Engineer: How does an antibody get a grip on a loop that offers prolines, a methionine and exposed backbone, with acidic side chains among them? That is the problem at this site on a tautomerase family protein from Pseudomonadota.

The target sequence is: MPLARISVPEHLSQEQVRALADAVHEGLVETCKVPADDRFQLISRFQPSAMILNPTFPDVMRTPDASIVEITFLGGRSDDQKRKLYGYVVEKAVAAGFVPDDIMITLTENSPIDWSLGCGRAYDGHSAQ

The starting antibody Fv is: VH: QVQLQESGPGLVKPSETLSLTCTVSGFSLISALIHWVRQAPGKGLEWLGVITGKGKTRYNTPFTSRLTISVDTSKNQFSLKLSSVTAADTAVYYCARVDDYTLDHWGQGTLVTVSS VL: EIVLTQSPDFQSVTPKEKVTITCRASQSVSTNLHWYQQKPDQSPKLLIKHASTLQSGIPSRFSGSGSGTDFTLTINSLEAEDAATYYCQQFMSFPLTFGQGTKLEIK

Predicted complex (target, then binder):
Amino acid sequence: MPLARISVPEHLSQEQVRALADAVHEGLVETCKVPADDRFQLISRFQPSAMILNPTFPDVMRTPDASIVEITFLGGRSDDQKRKLYGYVVEKAVAAGFVPDDIMITLTENSPIDWSLGCGRAYDGHSAQ
Amino acid sequence: QVQLQESGPGLVKPSETLSLTCTVSGFSLISALIHWVRQAPGKGLEWLGVITGKGKTRYNTPFTSRLTISVDTSKNQFSLKLSSVTAADTAVYYCARVDDYTLDHWGQGTLVTVSS
Amino acid sequence: EIVLTQSPDFQSVTPKEKVTITCRASQSVSTNLHWYQQKPDQSPKLLIKHASTLQSGIPSRFSGSGSGTDFTLTINSLEAEDAATYYCQQFMSFPLTFGQGTKLEIK
Repeated sequence: MPLARISVPEHLSQEQVRALADAVHEGLVETCKVPADDRFQLISRFQPSAMILNPTFPDVMRTPDASIVEITFLGGRSDDQKRKLYGYVVEKAVAAGFVPDDIMITLTENSPIDWSLGCGRAYDGHSAQ
Repeated sequence: QVQLQESGPGLVKPSETLSLTCTVSGFSLISALIHWVRQAPGKGLEWLGVITGKGKTRYNTPFTSRLTISVDTSKNQFSLKLSSVTAADTAVYYCARVDDYTLDHWGQGTLVTVSS
Repeated sequence: EIVLTQSPDFQSVTPKEKVTITCRASQSVSTNLHWYQQKPDQSPKLLIKHASTLQSGIPSRFSGSGSGTDFTLTINSLEAEDAATYYCQQFMSFPLTFGQGTKLEIK
């Protein structure tokens, strides 16, 4: 049930954007015990003036390809699982032509009560009735 | 006010090490990206490499074995060393600041001649 | 590595003429292509950033256009002070690369 928001510069090819989106989902499946069918992603393309990213913080060299991955998912993953997620996503993105310094990932954890997946019902770990 | 100033020896003998400094002011070194570019007499511009204010570097492929770029934040200085120089390394050497992926401020350049 | 090829290499021009310089990239650089002017014995000076944006303090007779692989720098009504060498430069990916330059002389 993770929700990913993937923000990319508008000039990225459809292939690169698909590859990043696939890397995010595959990373969640392989490192964070997400079921393979649990894929929810929003992809936004930004004009250059609409993305303002510090080029060096904390110690990187970002290019105009710099992209942001925001993931909201249920809590309970360990620090090791999160580190493996970051590494997996970046490795796959690099295989698709990204520079590793260009992939910024943030995570937000919440509880089942914080999700309504439809019909105005809270998610409590069960399938929607 | 952004300023960059290169300095160096002017003359270097073949096989020795070329050593330059770029003294900067008017911007934060913590977030700085400083590029080095050279221009052989009568020739075009050639990118050498880049350094962050924390010392992370990237070098152009032909120079990876000979080039070292470094930073001393306490002196507001960036340094370039090019080892094993030949006459082909004779050039004007520039340092330049990056803003919004452009080289918007350049030093005045310093000529280095490699001659016996 | 992205190769930038400028045309022409050299042009002798008459004042008040319109001058067009082209830059072709070996692969797409989107709008991450910039133009610099270099007068004799001076450092390069940024003219046009991001393909078409005029840098502050640059005369309006200069303009840029293009995206992807084909770019143009235009000087409308050339002035004598515009005699210089012009370079395109990409900042899409490392290593940064420049075109070989276009030298403009005044007849």

Analyst: The site centres on the target's loop from L53 to A66, along with H11 in another loop and D101 in a helix. Binder residues carry HC for heavy chain or LC for light chain, and are numbered sequentially along each chain. All structures and outcomes here come from comparing computed models, not from measurement.

Engineer: Does HC K56G give the target a stronger partner than the starting design, our baseline?

Analyst: No, a far weaker one is predicted. In CDR-H2, the lysine lies against target D59, V60 and M61 and forms a salt bridge with target D101. With glycine, the binder cannot be placed reliably. Glycine removes both the side chain and its charge while making the backbone more flexible, so this mutant alone cannot say which matters. The baseline stays.

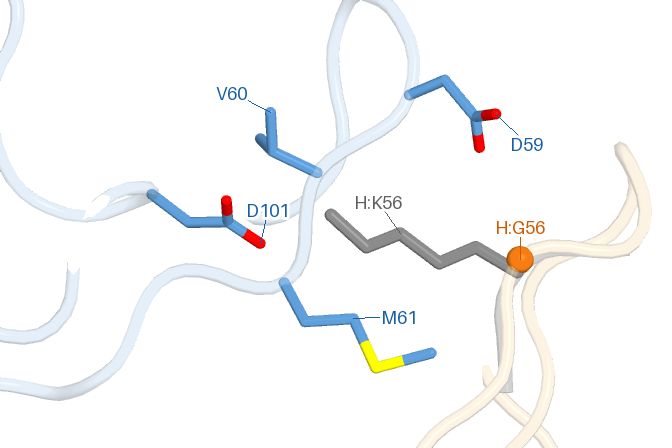
HC K56G beside target D59, V60, M61 and D101, with the old side chain in gray, the new residue in orange and the target's residues in blue. Dashes in these pictures mark polar contacts in a single prediction; the description keeps to bonds found in a majority of the models.

Engineer: Rate HC I30T: helps, hurts, or neutral?

Analyst: Neutral, in the prediction. Neither isoleucine nor the smaller, more polar threonine keeps a steady contact with the target from this CDR-H1 position, which probably explains the indifference. Isoleucine stays.

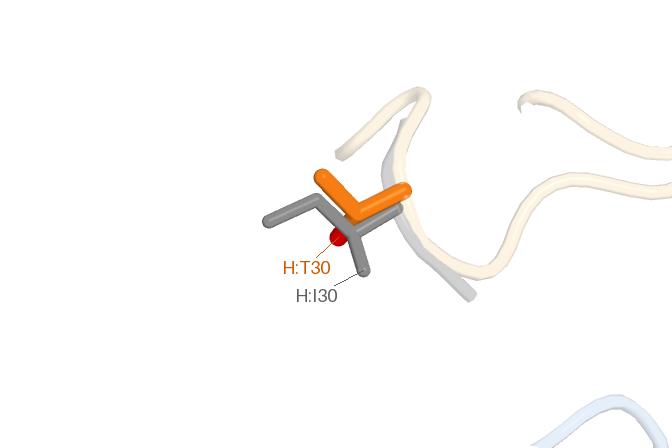
HC I30T, with no target residue near enough to draw.

Engineer: In terms of binding, is HC T102S an improvement or a regression?

Analyst: Neither; it is predicted to perform on par. This CDR-H3 residue has no lasting target contact with or without its methyl group. Elsewhere, LC M92 gains contact with target P64 and LC F94 with target M61, but without evident benefit. The edit is not kept.

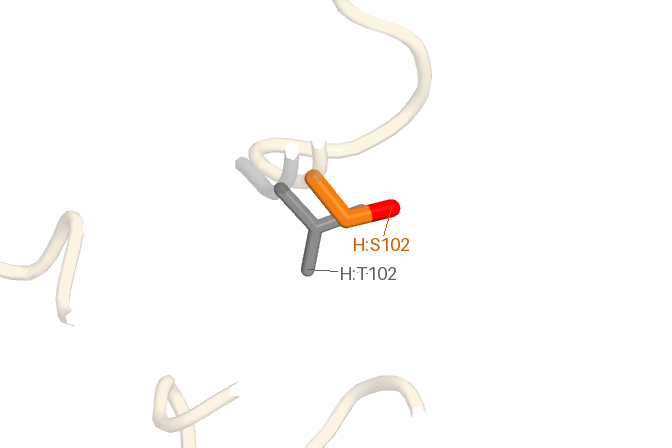
HC T102S, with no target residue in drawing range.

Engineer: How does LC F91K alter the way the binder recognises the target?

Analyst: Predicted recognition worsens sharply. The phenylalanine in CDR-L3 only grazes target P64, yet the lysine mutant has no dependable bound arrangement. So faint a contact does not explain the loss. The ring may support the neighbouring binding loops in a way that a flexible, charged chain cannot. Phenylalanine stays.

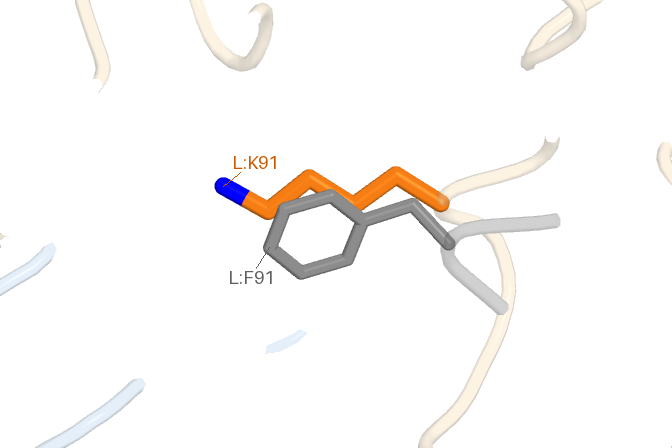
LC F91K, with no target residue close enough to appear.

Engineer: Does the HC Y101V mutant hold on to the target more tightly?

Analyst: Seemingly not; its modelled grip loosens greatly. This CDR-H3 tyrosine rests against target T63 and P64 and hydrogen-bonds to the T63 backbone. With valine, no convincing complex emerges. A short, branched side chain probably cannot replace the reach and broad face of the ring, so tyrosine remains.

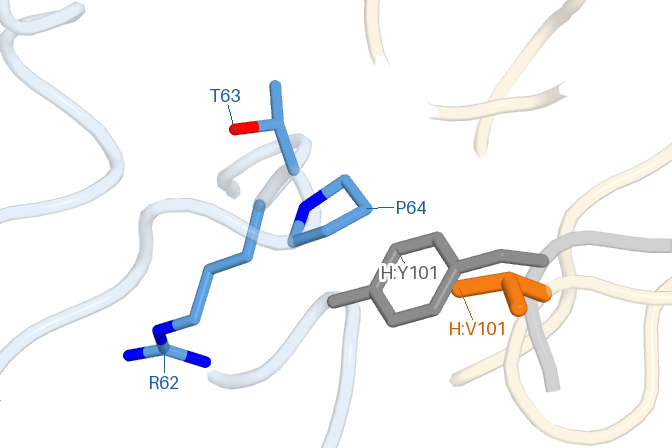
HC Y101V beside target R62, T63 and P64.

Engineer: Does HC L33A give the target a stronger partner than the baseline?

Analyst: Yes, a stronger partner is predicted. Leucine in CDR-H1 contacts target P55 and T56, while alanine touches only T56. But HC S31 gains a backbone hydrogen bond to target T56 and contact with F57, and HC Y101 now reaches target P55. In exchange, HC K54 loses its hydrogen bond to the target's P58 backbone, and HC K56 loses contact with target V60. I infer that leucine's bulk holds its neighbours away from the loop. This mutant becomes the baseline.

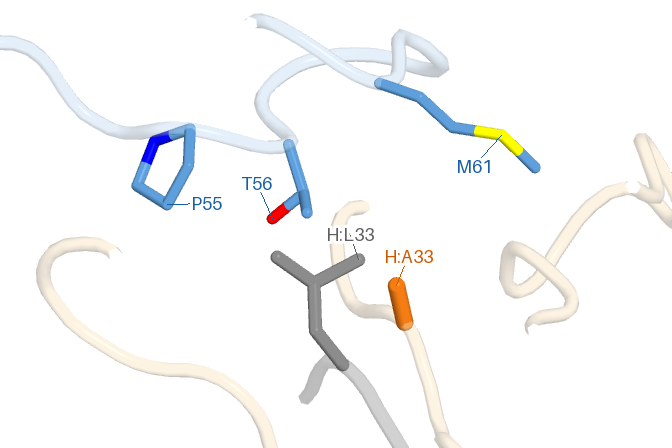
HC L33A beside target P55, T56 and M61.

Engineer: How would you rate HC K56H: helps, hurts, or neutral?

Analyst: Neutral, as modelled. Histidine keeps the lysine's contact with target M61 but gives up the salt bridge to target D101, so that bridge looks dispensable here. Glycine's failure, though on the earlier baseline, more likely reflects lost packing or a looser backbone. Lysine stays.

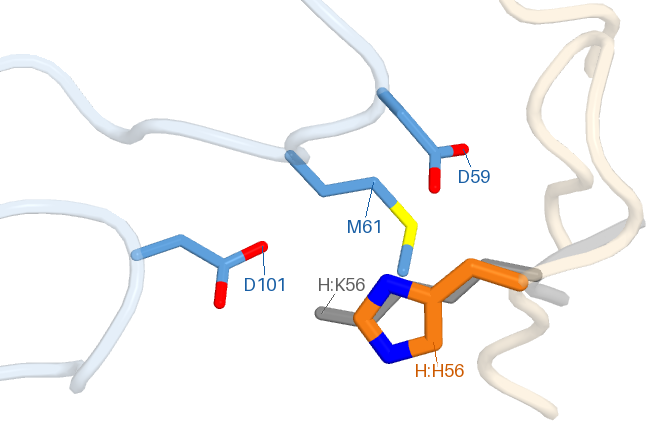
HC K56H beside target D59, M61 and D101.

Engineer: Is HC I30D an improvement or a regression in binding?

Analyst: Neither; the prediction puts it level with the baseline. Isoleucine and aspartate both just brush target P58. The position seems peripheral enough in this baseline to accept even a negative charge. The edit is not carried forward.

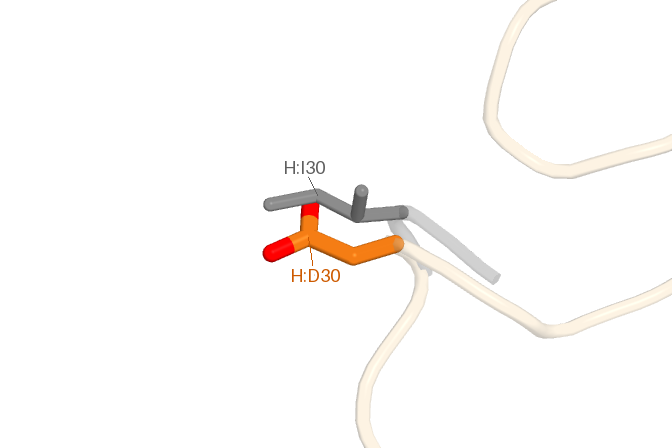
HC I30D, with no target residue near enough to show.

Engineer: What does HC Y101I do to recognition of the target?

Analyst: Recognition is predicted to become far worse. The tyrosine now lies against target P55, R62, T63 and P64, still bonding to the T63 backbone, whereas isoleucine leaves the binder's placement uncertain. It is larger than valine, but evidently a little more hydrocarbon is no substitute. Tyrosine stays.

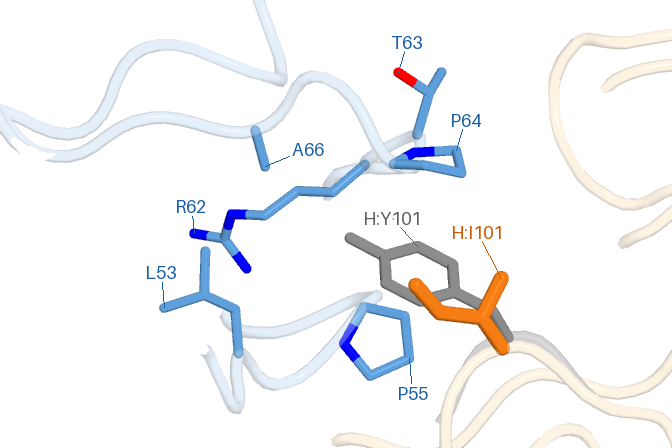
HC Y101I among target L53, P55, R62, T63, P64 and A66.

Engineer: Does HC Y101L hold the target more tightly than the baseline?

Analyst: Seemingly not; its predicted grip loosens, though less drastically than with isoleucine. Leucine retains target P55 and P64 but loses R62, T63 and the hydrogen bond. It branches farther from the backbone than valine or isoleucine, which may let it fit against the prolines while doing only part of the tyrosine's job. The baseline is unchanged.

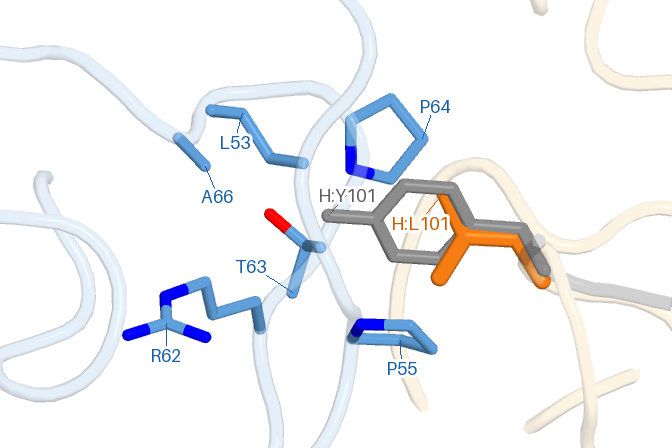
HC Y101L among target L53, P55, R62, T63, P64 and A66.

Engineer: Would HC S31H make a stronger partner for the target?

Analyst: Yes, a stronger one, according to the prediction. Histidine preserves the serine's backbone hydrogen bond to target T56 and its contact with F57. It also settles against target P58 and hydrogen-bonds to that residue's backbone. A flat ring with polar nitrogens plausibly suits a patch where nonpolar rings sit beside exposed backbone. The edit joins HC L33A in the baseline.

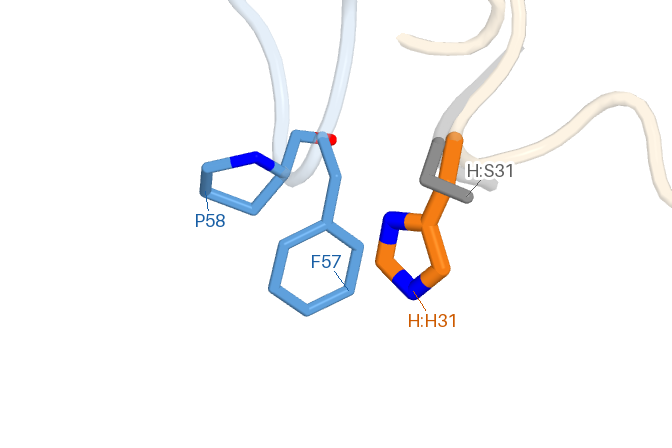
HC S31H beside target F57 and P58.

Engineer: Rate LC S30T: does it help, hurt, or leave things alone?

Analyst: It is computed to be neutral. Both residues lean on target H11 from CDR-L1. LC M92 picks up contact with target P64, but neither that nor the added methyl group brings a clear advantage. Serine stays.

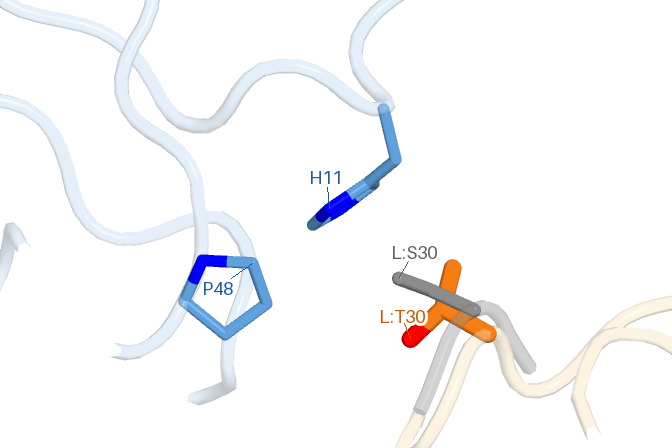
LC S30T beside target H11 and P48.

Engineer: For binding, is HC T52N an improvement or a regression?

Analyst: A large predicted regression. The CDR-H2 threonine hydrogen-bonds to target D59 and sits against both D59 and M61. The asparagine mutant yields no trustworthy placement. Asparagine can also form hydrogen bonds, but it is longer and lacks the methyl group, so it probably fits this mixed polar and nonpolar spot poorly. Threonine remains.

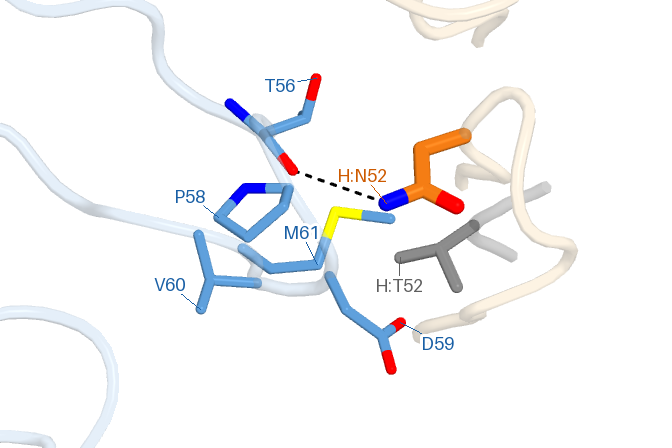
HC T52N among target T56, P58, D59, V60 and M61.

Engineer: How does HC A33K change recognition?

Analyst: Modelled recognition worsens severely. Alanine nestles against target T56, and with lysine there is no reliable bound structure to inspect. Since leucine also fares worse than alanine, limited room is the likely cause, perhaps compounded by burying a charge. Alanine stays.

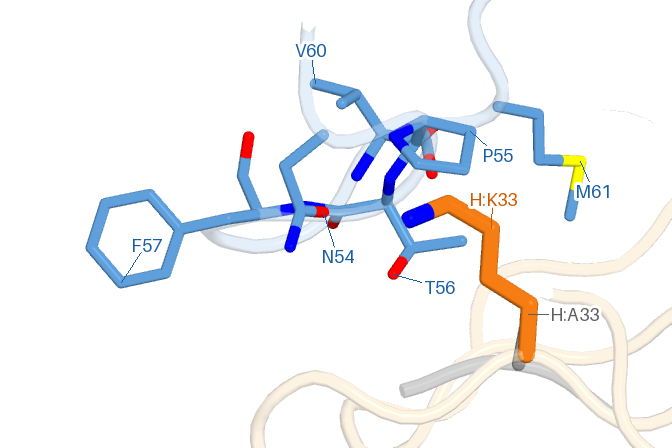
HC A33K laid onto the earlier design's pose, among target N54, P55, T56, F57, V60 and M61.

Engineer: Does the HC A32H mutant hold on more tightly?

Analyst: Seemingly yes; a tighter grip is predicted. Both alanine and histidine only skim target T56, so direct contact does not explain it. The changes are next door: HC I30 now rests on target F57 and P58, while HC H31 moves its backbone hydrogen bond from target T56 to N54 and gives up both its bond and its packing with target P58. The new histidine may reseat CDR-H1 along the target loop. This mutant becomes the baseline.

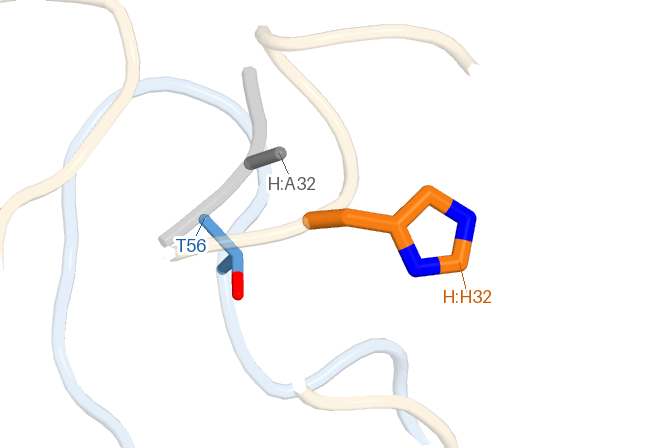
HC A32H beside target T56.

Engineer: Does HC K54N give the target a stronger partner than this baseline?

Analyst: No, a weaker one is expected. Both residues contact target D59 from CDR-H2, and asparagine even adds a hydrogen bond to the target's P58 backbone, so the contacts do not account for the loss. Removing a positive charge near the acidic D59 may cost more than the bond returns. Lysine stays.

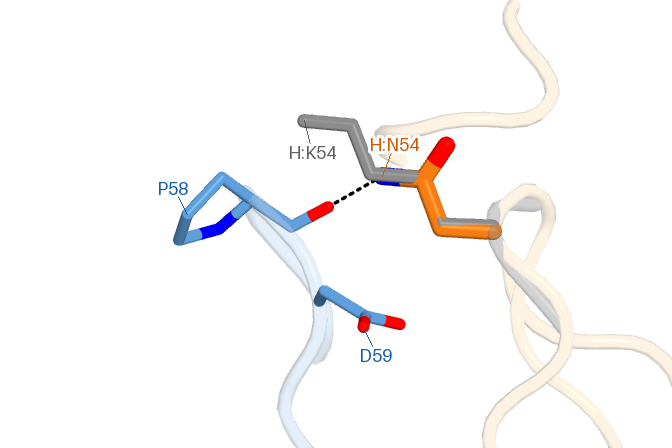
HC K54N beside target P58 and D59.

Engineer: Which design ranks highest overall?

Analyst: The one carrying HC S31H, HC A32H and HC L33A, all in CDR-H1. Its predicted binding is far better than the start's, and its interface is modelled with confidence.

Its sequence is: VH: QVQLQESGPGLVKPSETLSLTCTVSGFSLIHHAIHWVRQAPGKGLEWLGVITGKGKTRYNTPFTSRLTISVDTSKNQFSLKLSSVTAADTAVYYCARVDDYTLDHWGQGTLVTVSS VL: EIVLTQSPDFQSVTPKEKVTITCRASQSVSTNLHWYQQKPDQSPKLLIKHASTLQSGIPSRFSGSGSGTDFTLTINSLEAEDAATYYCQQFMSFPLTFGQGTKLEIK

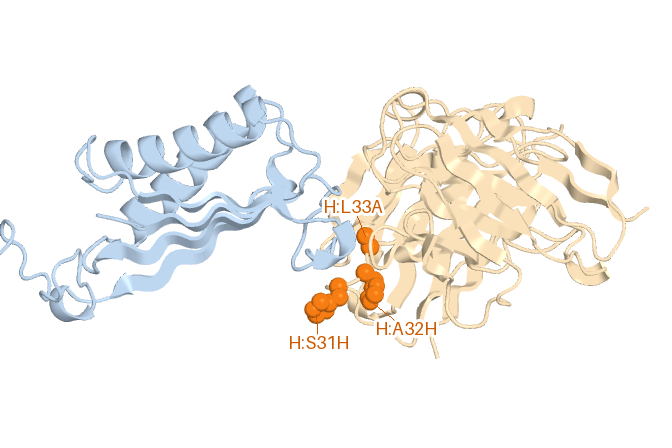
The whole final complex, with the target in pale blue, the binder in pale orange and the side chains that differ from the start as orange spheres.

Engineer: So what does this target want from a binder?

Analyst: The predictions favor a CDR-H1 that lies close along target N54 to P58, with a small alanine at HC position 33 and histidines at HC positions 31 and 32, the latter probably acting indirectly. They favor HC Y101 spanning target P55 and R62 to P64, supplying both an aromatic face and a hydrogen bond. In CDR-H2, they prefer the compact HC T52 and the positive HC K54 beside target D59, with lysine or histidine at HC position 56 to cover target M61. LC F91 is worth keeping despite its slight contact.

The edits at HC positions 30 and 102 and LC position 30 make little predicted difference, although those at HC position 30 precede its closer packing in the final design. The predictions argue against long side chains at HC position 33, aliphatic replacements for HC Y101, glycine at HC position 56, asparagine at HC position 52 or 54, and lysine in place of LC F91.